Fitting a nanobody to a mixed surface on HesB

A protein surface that sets hydrophobic side chains among charged ones poses a double problem. A binder must cover the nonpolar groups closely enough to exclude water, yet any polar group it buries along the way needs a new partner. The site considered here, on the Fe-S cluster assembly protein HesB from Paenibacillaceae, is such a surface: strands bearing leucine, methionine and threonine, bordered by aspartates and lysines.

The target sequence, which may be one domain of the protein, is: MDFKMISKNAQYAAEDVLKSHIETAYRAAVGDDACEVSIASAIFDKDGVSFKAIALIFDQGGTIDFTGLIDFDLNVMLLLPEG

The starting nanobody is: EVQLVESGGGLVQAGGSLRLSCAASGFTFSIGIMYWYRQAPGKEREWVAAIDINGNTLYADSVKGRFTISRDNSKNTVYLQMNSLKPEDTAVYYCNVLTYDDDNRLYDYWGQGTQVTVSS

Computed backbone of the complex, before any changes:
Amino acid sequence: MDFKMISKNAQYAAEDVLKSHIETAYRAAVGDDACEVSIASAIFDKDGVSFKAIALIFDQGGTIDFTGLIDFDLNVMLLLPEG
Amino acid sequence: EVQLVESGGGLVQAGGSLRLSCAASGFTFSIGIMYWYRQAPGKEREWVAAIDINGNTLYADSVKGRFTISRDNSKNTVYLQMNSLKPEDTAVYYCNVLTYDDDNRLYDYWGQGTQVTVSS
């Protein structure tokens, strides 16, 4: 639960929590709960995480790649592709 | 061709203020997230502030309450108002734009940087 822990086990737990928050933000932004988000890559900074993520779209199939920033207060900023 | 031109840097005494500008031009697609980064001598580049197309902002903890990012959509320009400047804010400040083109290719554009020097 503490996202600032630096042990390898804490890193895995922190990545799961980041995934959950990014997924919640994605679902809110697109207005669709029928998706699952996974983190494809992440760069950890002292003030936050720059990430690339993939949304699996359940109803239509396929995936959407997107990127963004999440700070350690769990505020998420998304950059979504258009159209 | 997309160009980013930073301006507004300079020398200022501690406690002072500066306003940085980054004008974006030459693009054919919407600007997504605009960032300010900084890099001090001998240190790694770090992000400072970000603003998305809707005006939502995020800040590094070290600048919260002192720096304000904003954008003027009519000019495709982002600003960084820096107040209560400290010597540790001394760095080259870079504007960065992260956006998708019409083919959903991700583009990452950087300006040349502007020097901010804060004297004690």

All structures and outcomes here are computed, and no measurement of affinity backs them. Residues are numbered sequentially along each chain, not by an antibody scheme. Each trial makes one or more swaps in the incumbent, the best design so far, and is compared with it.

In the starting model, the binder's CDR1 and CDR2 gather around target Met77, CDR3 lies over target Thr67 and the stretch from Leu79 to Glu82, and the framework meets the edge around target Asp47.

Trial 1 makes the swap Asn104Lys in CDR3, and predicted affinity is lower. The asparagine packs against target Pro81 and hydrogen-bonds to the backbone of Glu82. With lysine, the complex cannot be modelled reliably. A long, flexible side chain may be a poor substitute for a short amide, even with an acidic residue nearby.

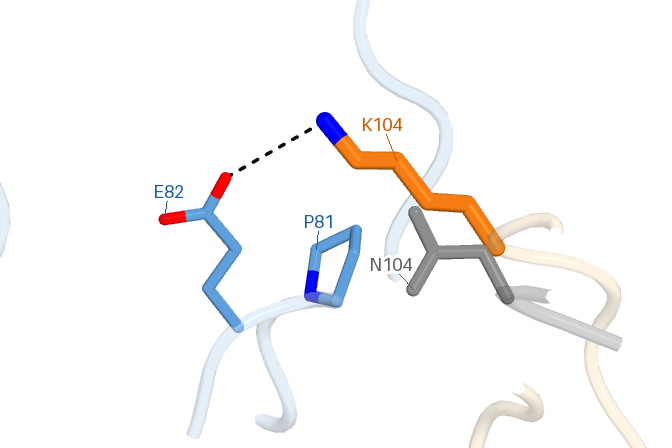
Asn104Lys beside target Pro81 and Glu82, with the old side chain in gray, the new one in orange and target residues in blue. Throughout, dashed lines are the polar contacts of just the one model drawn; only those that persist from model to model count as bonds in the text.

Trial 2, Asp52Asn in CDR2, gives a predicted loss. The aspartate rests against target Met77, while the variant has no dependable placement. Removing a charge next to methionine looks harmless, and the contacts do not explain the result.

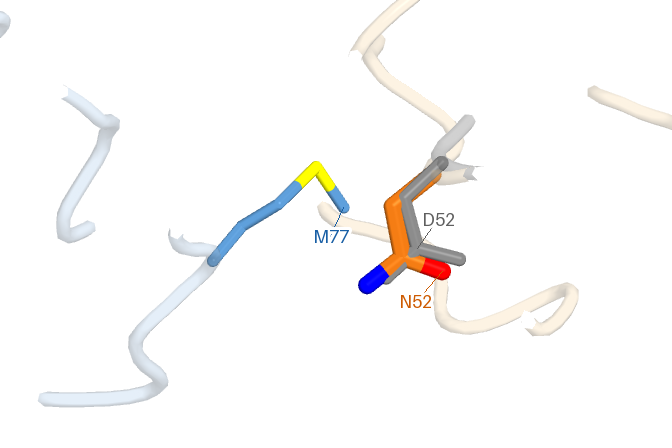
Asp52Asn with target Met77.

Trial 3 combines Ile33Val in CDR1 with Asn104Glu in CDR3, and the pair underperforms in silico. The binding geometry becomes uncertain. Valine offers less surface than isoleucine to target Met77 and Leu79, and glutamate brings a negative charge near target Glu82. Either could be responsible.

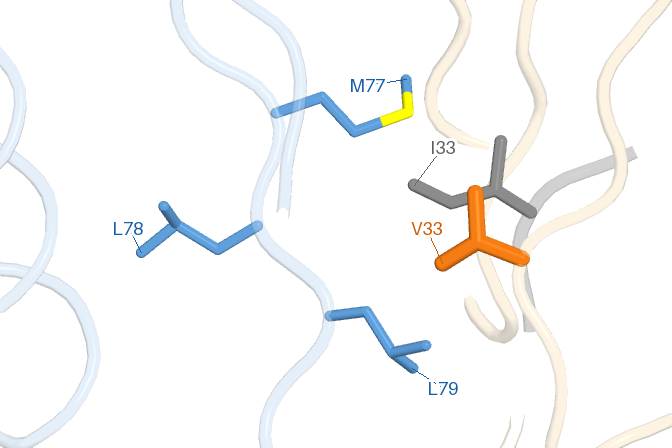
Ile33Val with target Met77, Leu78 and Leu79.

Trial 4 tests Asn56Ile in CDR2, for a predicted loss. The asparagine only grazes target Met77, and the isoleucine variant settles into no clear pose. So light a contact explains little, though a branched side chain might disturb the turn of the loop.

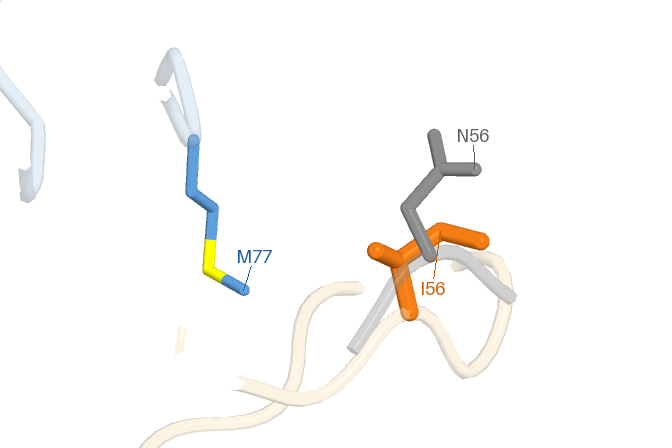
Asn56Ile with target Met77.

In trial 5, Gly32Arg in CDR1 underperforms in silico. The glycine just brushes target Leu79, and with arginine no trustworthy complex emerges. The loop may need glycine's flexibility, or there may be no room for a bulky cation.

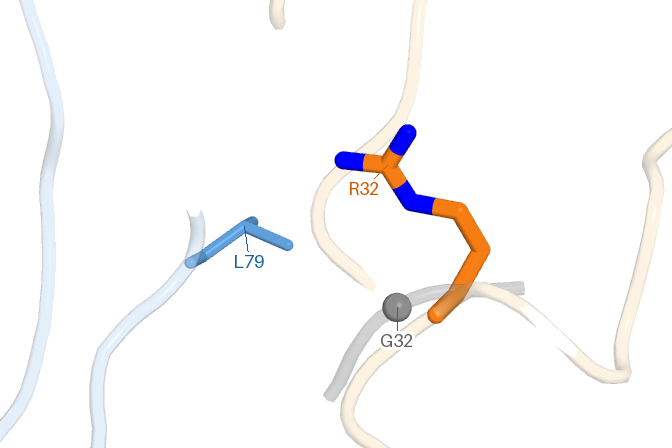
Gly32Arg near target Leu79, with the variant laid onto the earlier design's pose.

Trial 6 makes Ile33Leu in CDR1, and predicted affinity is higher. Both side chains pack against target Met77 and Leu79. Since the two are isomers, the benefit probably comes from shape: leucine branches one carbon farther from the backbone and may fit this hydrophobic patch more comfortably. The variant becomes the incumbent.

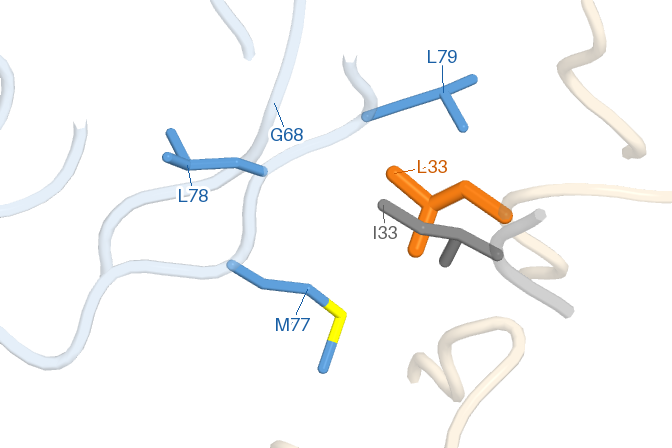
Ile33Leu with target Gly68, Met77, Leu78 and Leu79.

Trial 7, Tyr100Arg in CDR3, brings a large predicted loss. The tyrosine lies against target Leu79, Leu80 and Pro81 and hydrogen-bonds to the backbone of Leu79. The arginine variant cannot be placed with confidence. Arginine can donate hydrogen bonds, but it presumably cannot replace a rigid aromatic face on this nonpolar stretch.

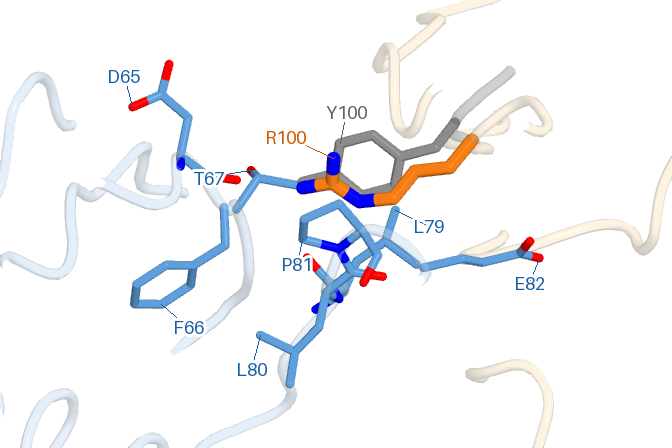
Tyr100Arg near target Asp65 and Leu79 to Glu82, with the variant laid onto the earlier design's pose.

Trial 8 pairs Leu98His with Asp108Glu, both in CDR3, and yields a large predicted gain. Leu98 makes only glancing contact with target Leu79 in the incumbent, whereas histidine packs on target Thr67. Asp108 has no lasting partner, but glutamate, longer by one methylene, forms a salt bridge with target Lys52.

The effects spread across the interface. Binder Tyr35 and Tyr100 gain hydrogen bonds to the backbones of target Gly68 and Asp65, respectively, and binder Asp61 packs against target Asp47. Like charges separate, binder Glu46 from target Asp47 and binder Asp61 from target Asp73, although binder Ala50 loses its packing on Met77. The nanobody seems to seat itself better overall. Neither swap is tested alone, so the credit is shared, and both are carried forward.

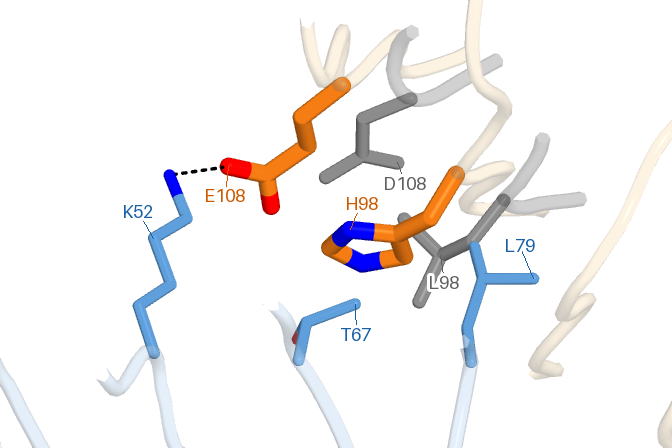
Leu98His and Asp108Glu with target Lys52, Thr67 and Leu79.

Trial 9 makes Thr57Val in CDR2, and predicted affinity is essentially unchanged. Threonine and valine alike only skim target Met77, so trading a hydroxyl for a methyl probably buries little. Binder Tyr35 picks up contact with target Ser50, but the incumbent stays.

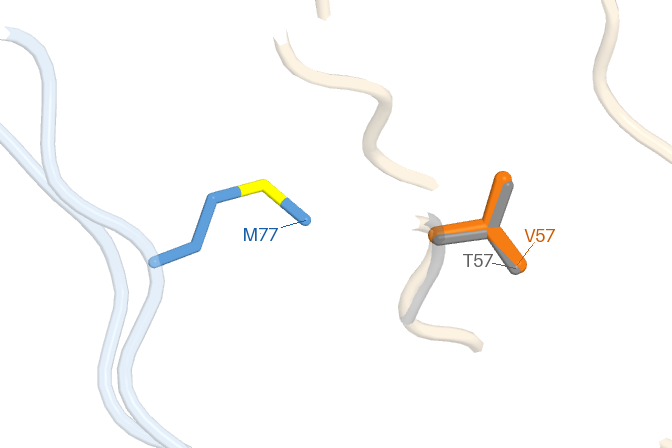
Thr57Val with target Met77.

With Leu106Arg in CDR3, trial 10 underperforms by a wide margin in silico. The leucine packs against target Phe66 and Thr67, and its replacement leaves the pose unresolved. Arginine likely sacrifices that packing while placing a positive charge in the neighbourhood of target Lys52.

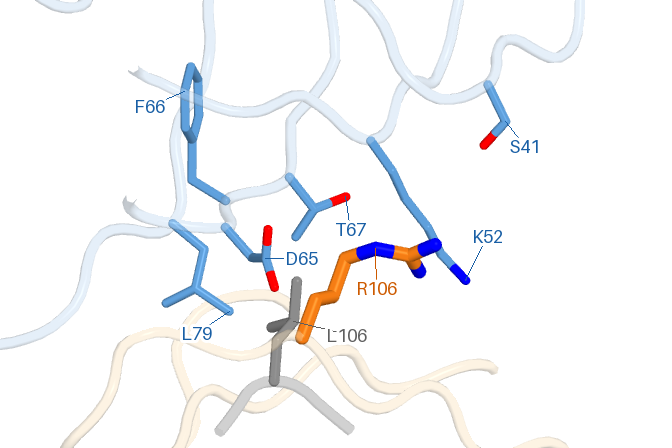
Leu106Arg near target Lys52, Asp65, Phe66 and Thr67, with the variant laid onto the earlier design's pose.

Trial 11 tries Tyr100Leu in CDR3, and predicted affinity is much lower. Leucine still packs on target Leu79 and Pro81, but the contact with Leu80 disappears, as do the hydrogen bonds to the backbones of Asp65 and Leu79. Hydrophobicity alone appears insufficient here. Tyrosine supplies a broad ring and a polar tip together.

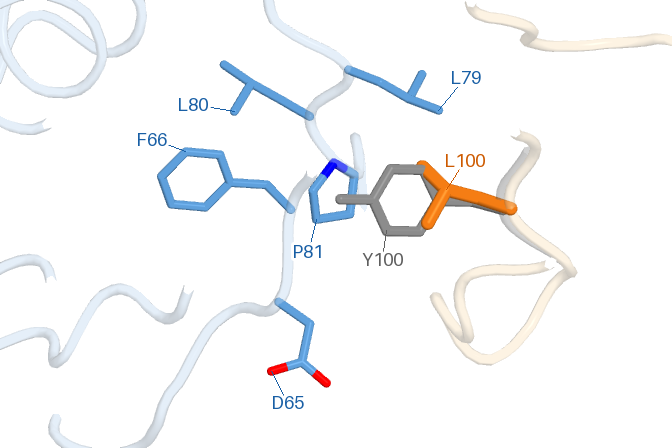
Tyr100Leu with target Asp65, Phe66, Leu79, Leu80 and Pro81.

Trial 12, Thr57Tyr in CDR2, is a draw in silico. Even this large ring stays at the fringe of target Met77, as threonine does. Together with the valine result, this suggests that the side chain points largely away from the interface. Threonine is retained.

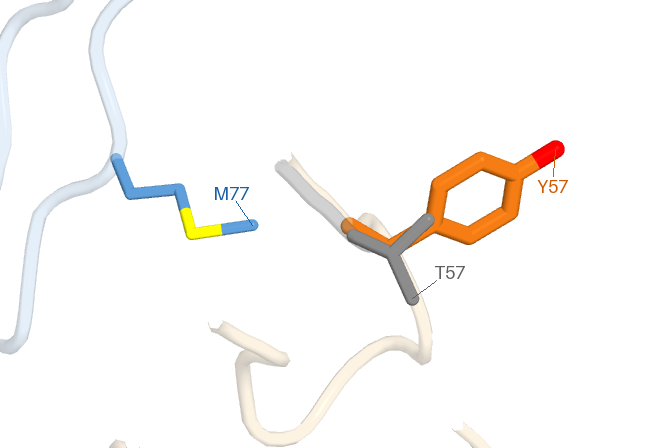
Thr57Tyr with target Met77.

Trial 13 repeats Tyr100Arg on the present incumbent, and the predicted loss is again large. Tyrosine now bonds to the backbone of target Asp65 as well as that of Leu79, and arginine once more gives no credible complex. The swaps at binder positions 98 and 108 do not appear to make the ring dispensable.

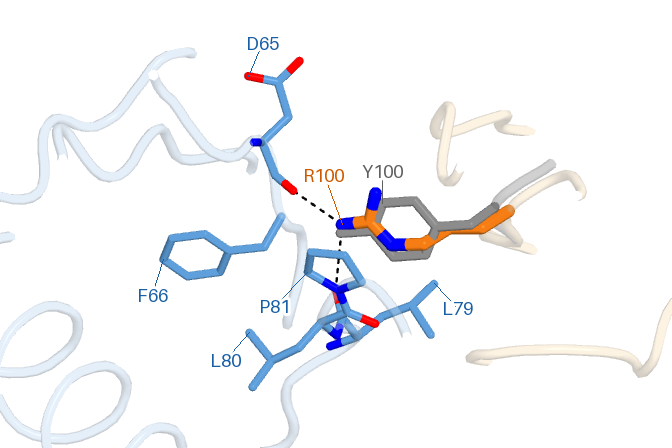
Tyr100Arg with target Asp65, Phe66, Leu79, Leu80 and Pro81.

Trial 14 introduces Ala50Ile in CDR2, with no appreciable predicted change. Alanine lies just within reach of target Leu69 and Met77, while isoleucine packs on Met77. Binder Leu33 gains contact with target Thr67, and binder Tyr35 with target Ser50, but binder Leu58 loses its packing on target Leu69. The added bulk may displace about as much as it contributes, and the swap is not kept.

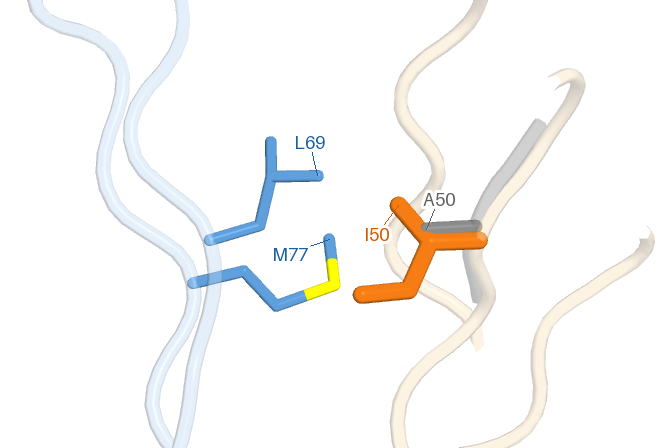
Ala50Ile with target Leu69 and Met77.

In trial 15, Leu58Asn in CDR2 sharply lowers predicted affinity. The leucine spans target Leu69, Asn75 and Met77. Asparagine keeps only the Leu69 packing and adds a hydrogen bond to target Asp71, while binder Leu33 loses its hold on Met77. A new hydrogen bond, which must compete with water, seems poor compensation for loosening a hydrophobic cluster.

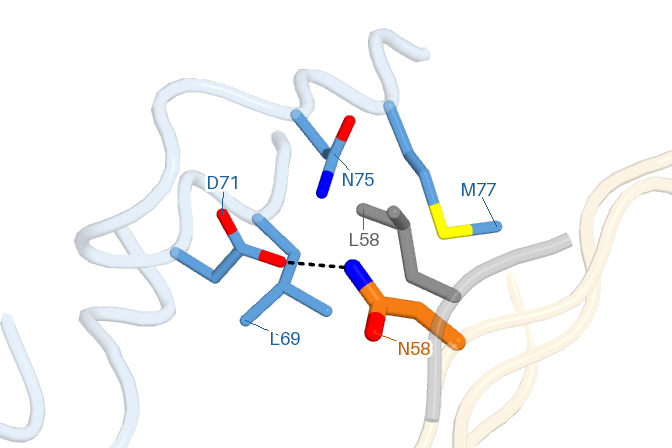
Leu58Asn with target Leu69, Asp71, Asn75 and Met77.

Trial 16 makes Ala50Ser in CDR2, and the variant outperforms the incumbent in silico. Serine turns alanine's marginal contact with target Met77 into packing. As with isoleucine, binder Leu33 reaches target Thr67 and binder Tyr35 reaches target Ser50. This time, however, binder Leu58 stays on Leu69, and binder Glu46 is no longer close to the like charge of target Asp45. No hydrogen bond from the serine to the target appears, so its modest size may be the advantage. This variant is the new incumbent.

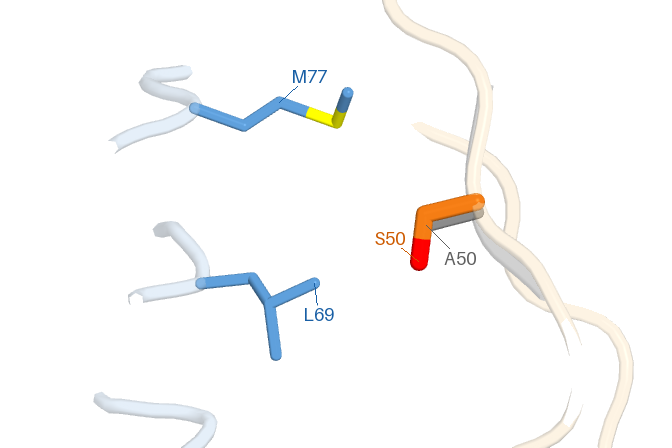
Ala50Ser with target Leu69 and Met77.

Trial 17, Thr99Pro in CDR3, produces a large predicted loss. The threonine has only a faint contact with target Leu79, yet the proline variant lacks a well-defined pose. Proline removes a backbone NH and restricts the chain, which could misplace the neighbouring His98 and Tyr100.

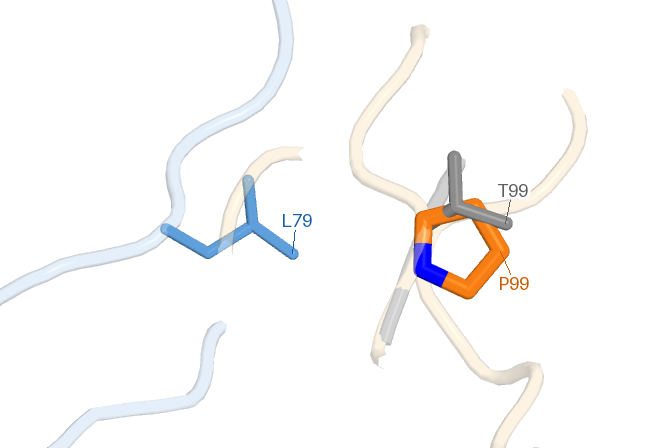
Thr99Pro near target Leu79, with the variant laid onto the earlier design's pose.

Trial 18 tests Leu33Lys in CDR1, and predicted affinity is far lower. The leucine is by now nestled among target Thr67, Gly68, Met77 and Leu79, and no convincing complex forms with lysine. The likely cost is burying a charge where no acidic partner is at hand.

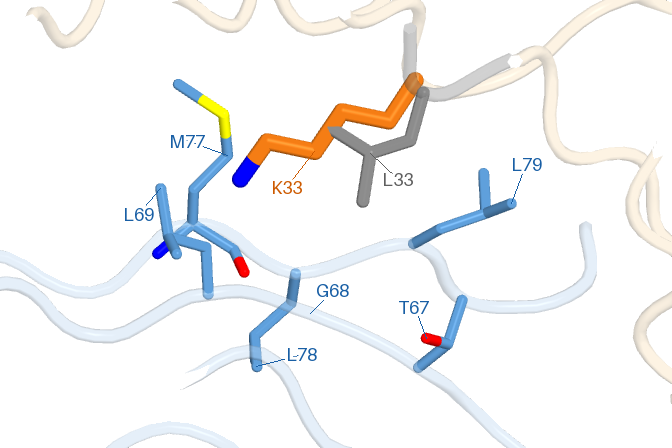
Leu33Lys near target Thr67, Gly68, Met77 and Leu79, with the variant laid onto the earlier design's pose.

The best design overall is that of trial 16, carrying Ile33Leu, Ala50Ser, Leu98His and Asp108Glu. It far outperforms the start in silico, and its interface is modelled with confidence.

Its sequence is: EVQLVESGGGLVQAGGSLRLSCAASGFTFSIGLMYWYRQAPGKEREWVASIDINGNTLYADSVKGRFTISRDNSKNTVYLQMNSLKPEDTAVYYCNVHTYDDDNRLYEYWGQGTQVTVSS

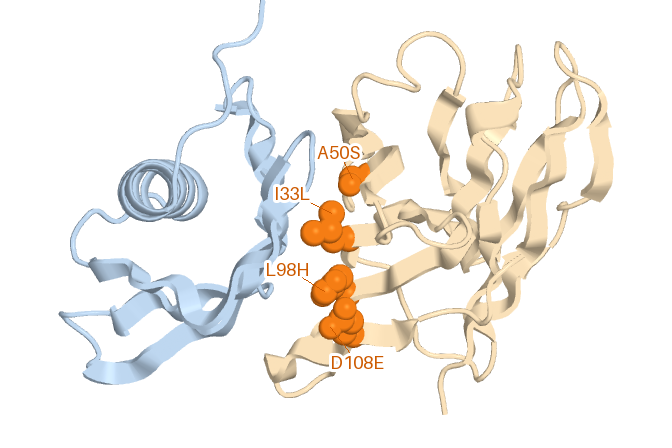
The whole final complex, with the target in pale blue, the binder in pale orange and side chains that differ from the start as orange spheres.

For this target, the predictions favor close nonpolar cover of Leu69, Met77 and Leu79, supplied by leucines at binder positions 33 and 58, with a small serine at binder position 50. They favor tyrosine at binder position 100, lying along target Leu79 to Pro81 and bonding to the backbone, and leucine at 106 against target Phe66 and Thr67. Binder His98 on target Thr67 and binder Glu108 opposite target Lys52 are favored as a pair. Binder Tyr35 and Trp47 extend the modelled interface toward target Gly68 and Asp45, though neither is varied.

The predictions disfavor positive charges at binder positions 32, 33, 100, 104 and 106, an amide at 58, leucine at 100 and proline at 99. Binder Asp52 and Asn56 are best left in place on present evidence, while position 57 tolerates both valine and tyrosine with no predicted benefit.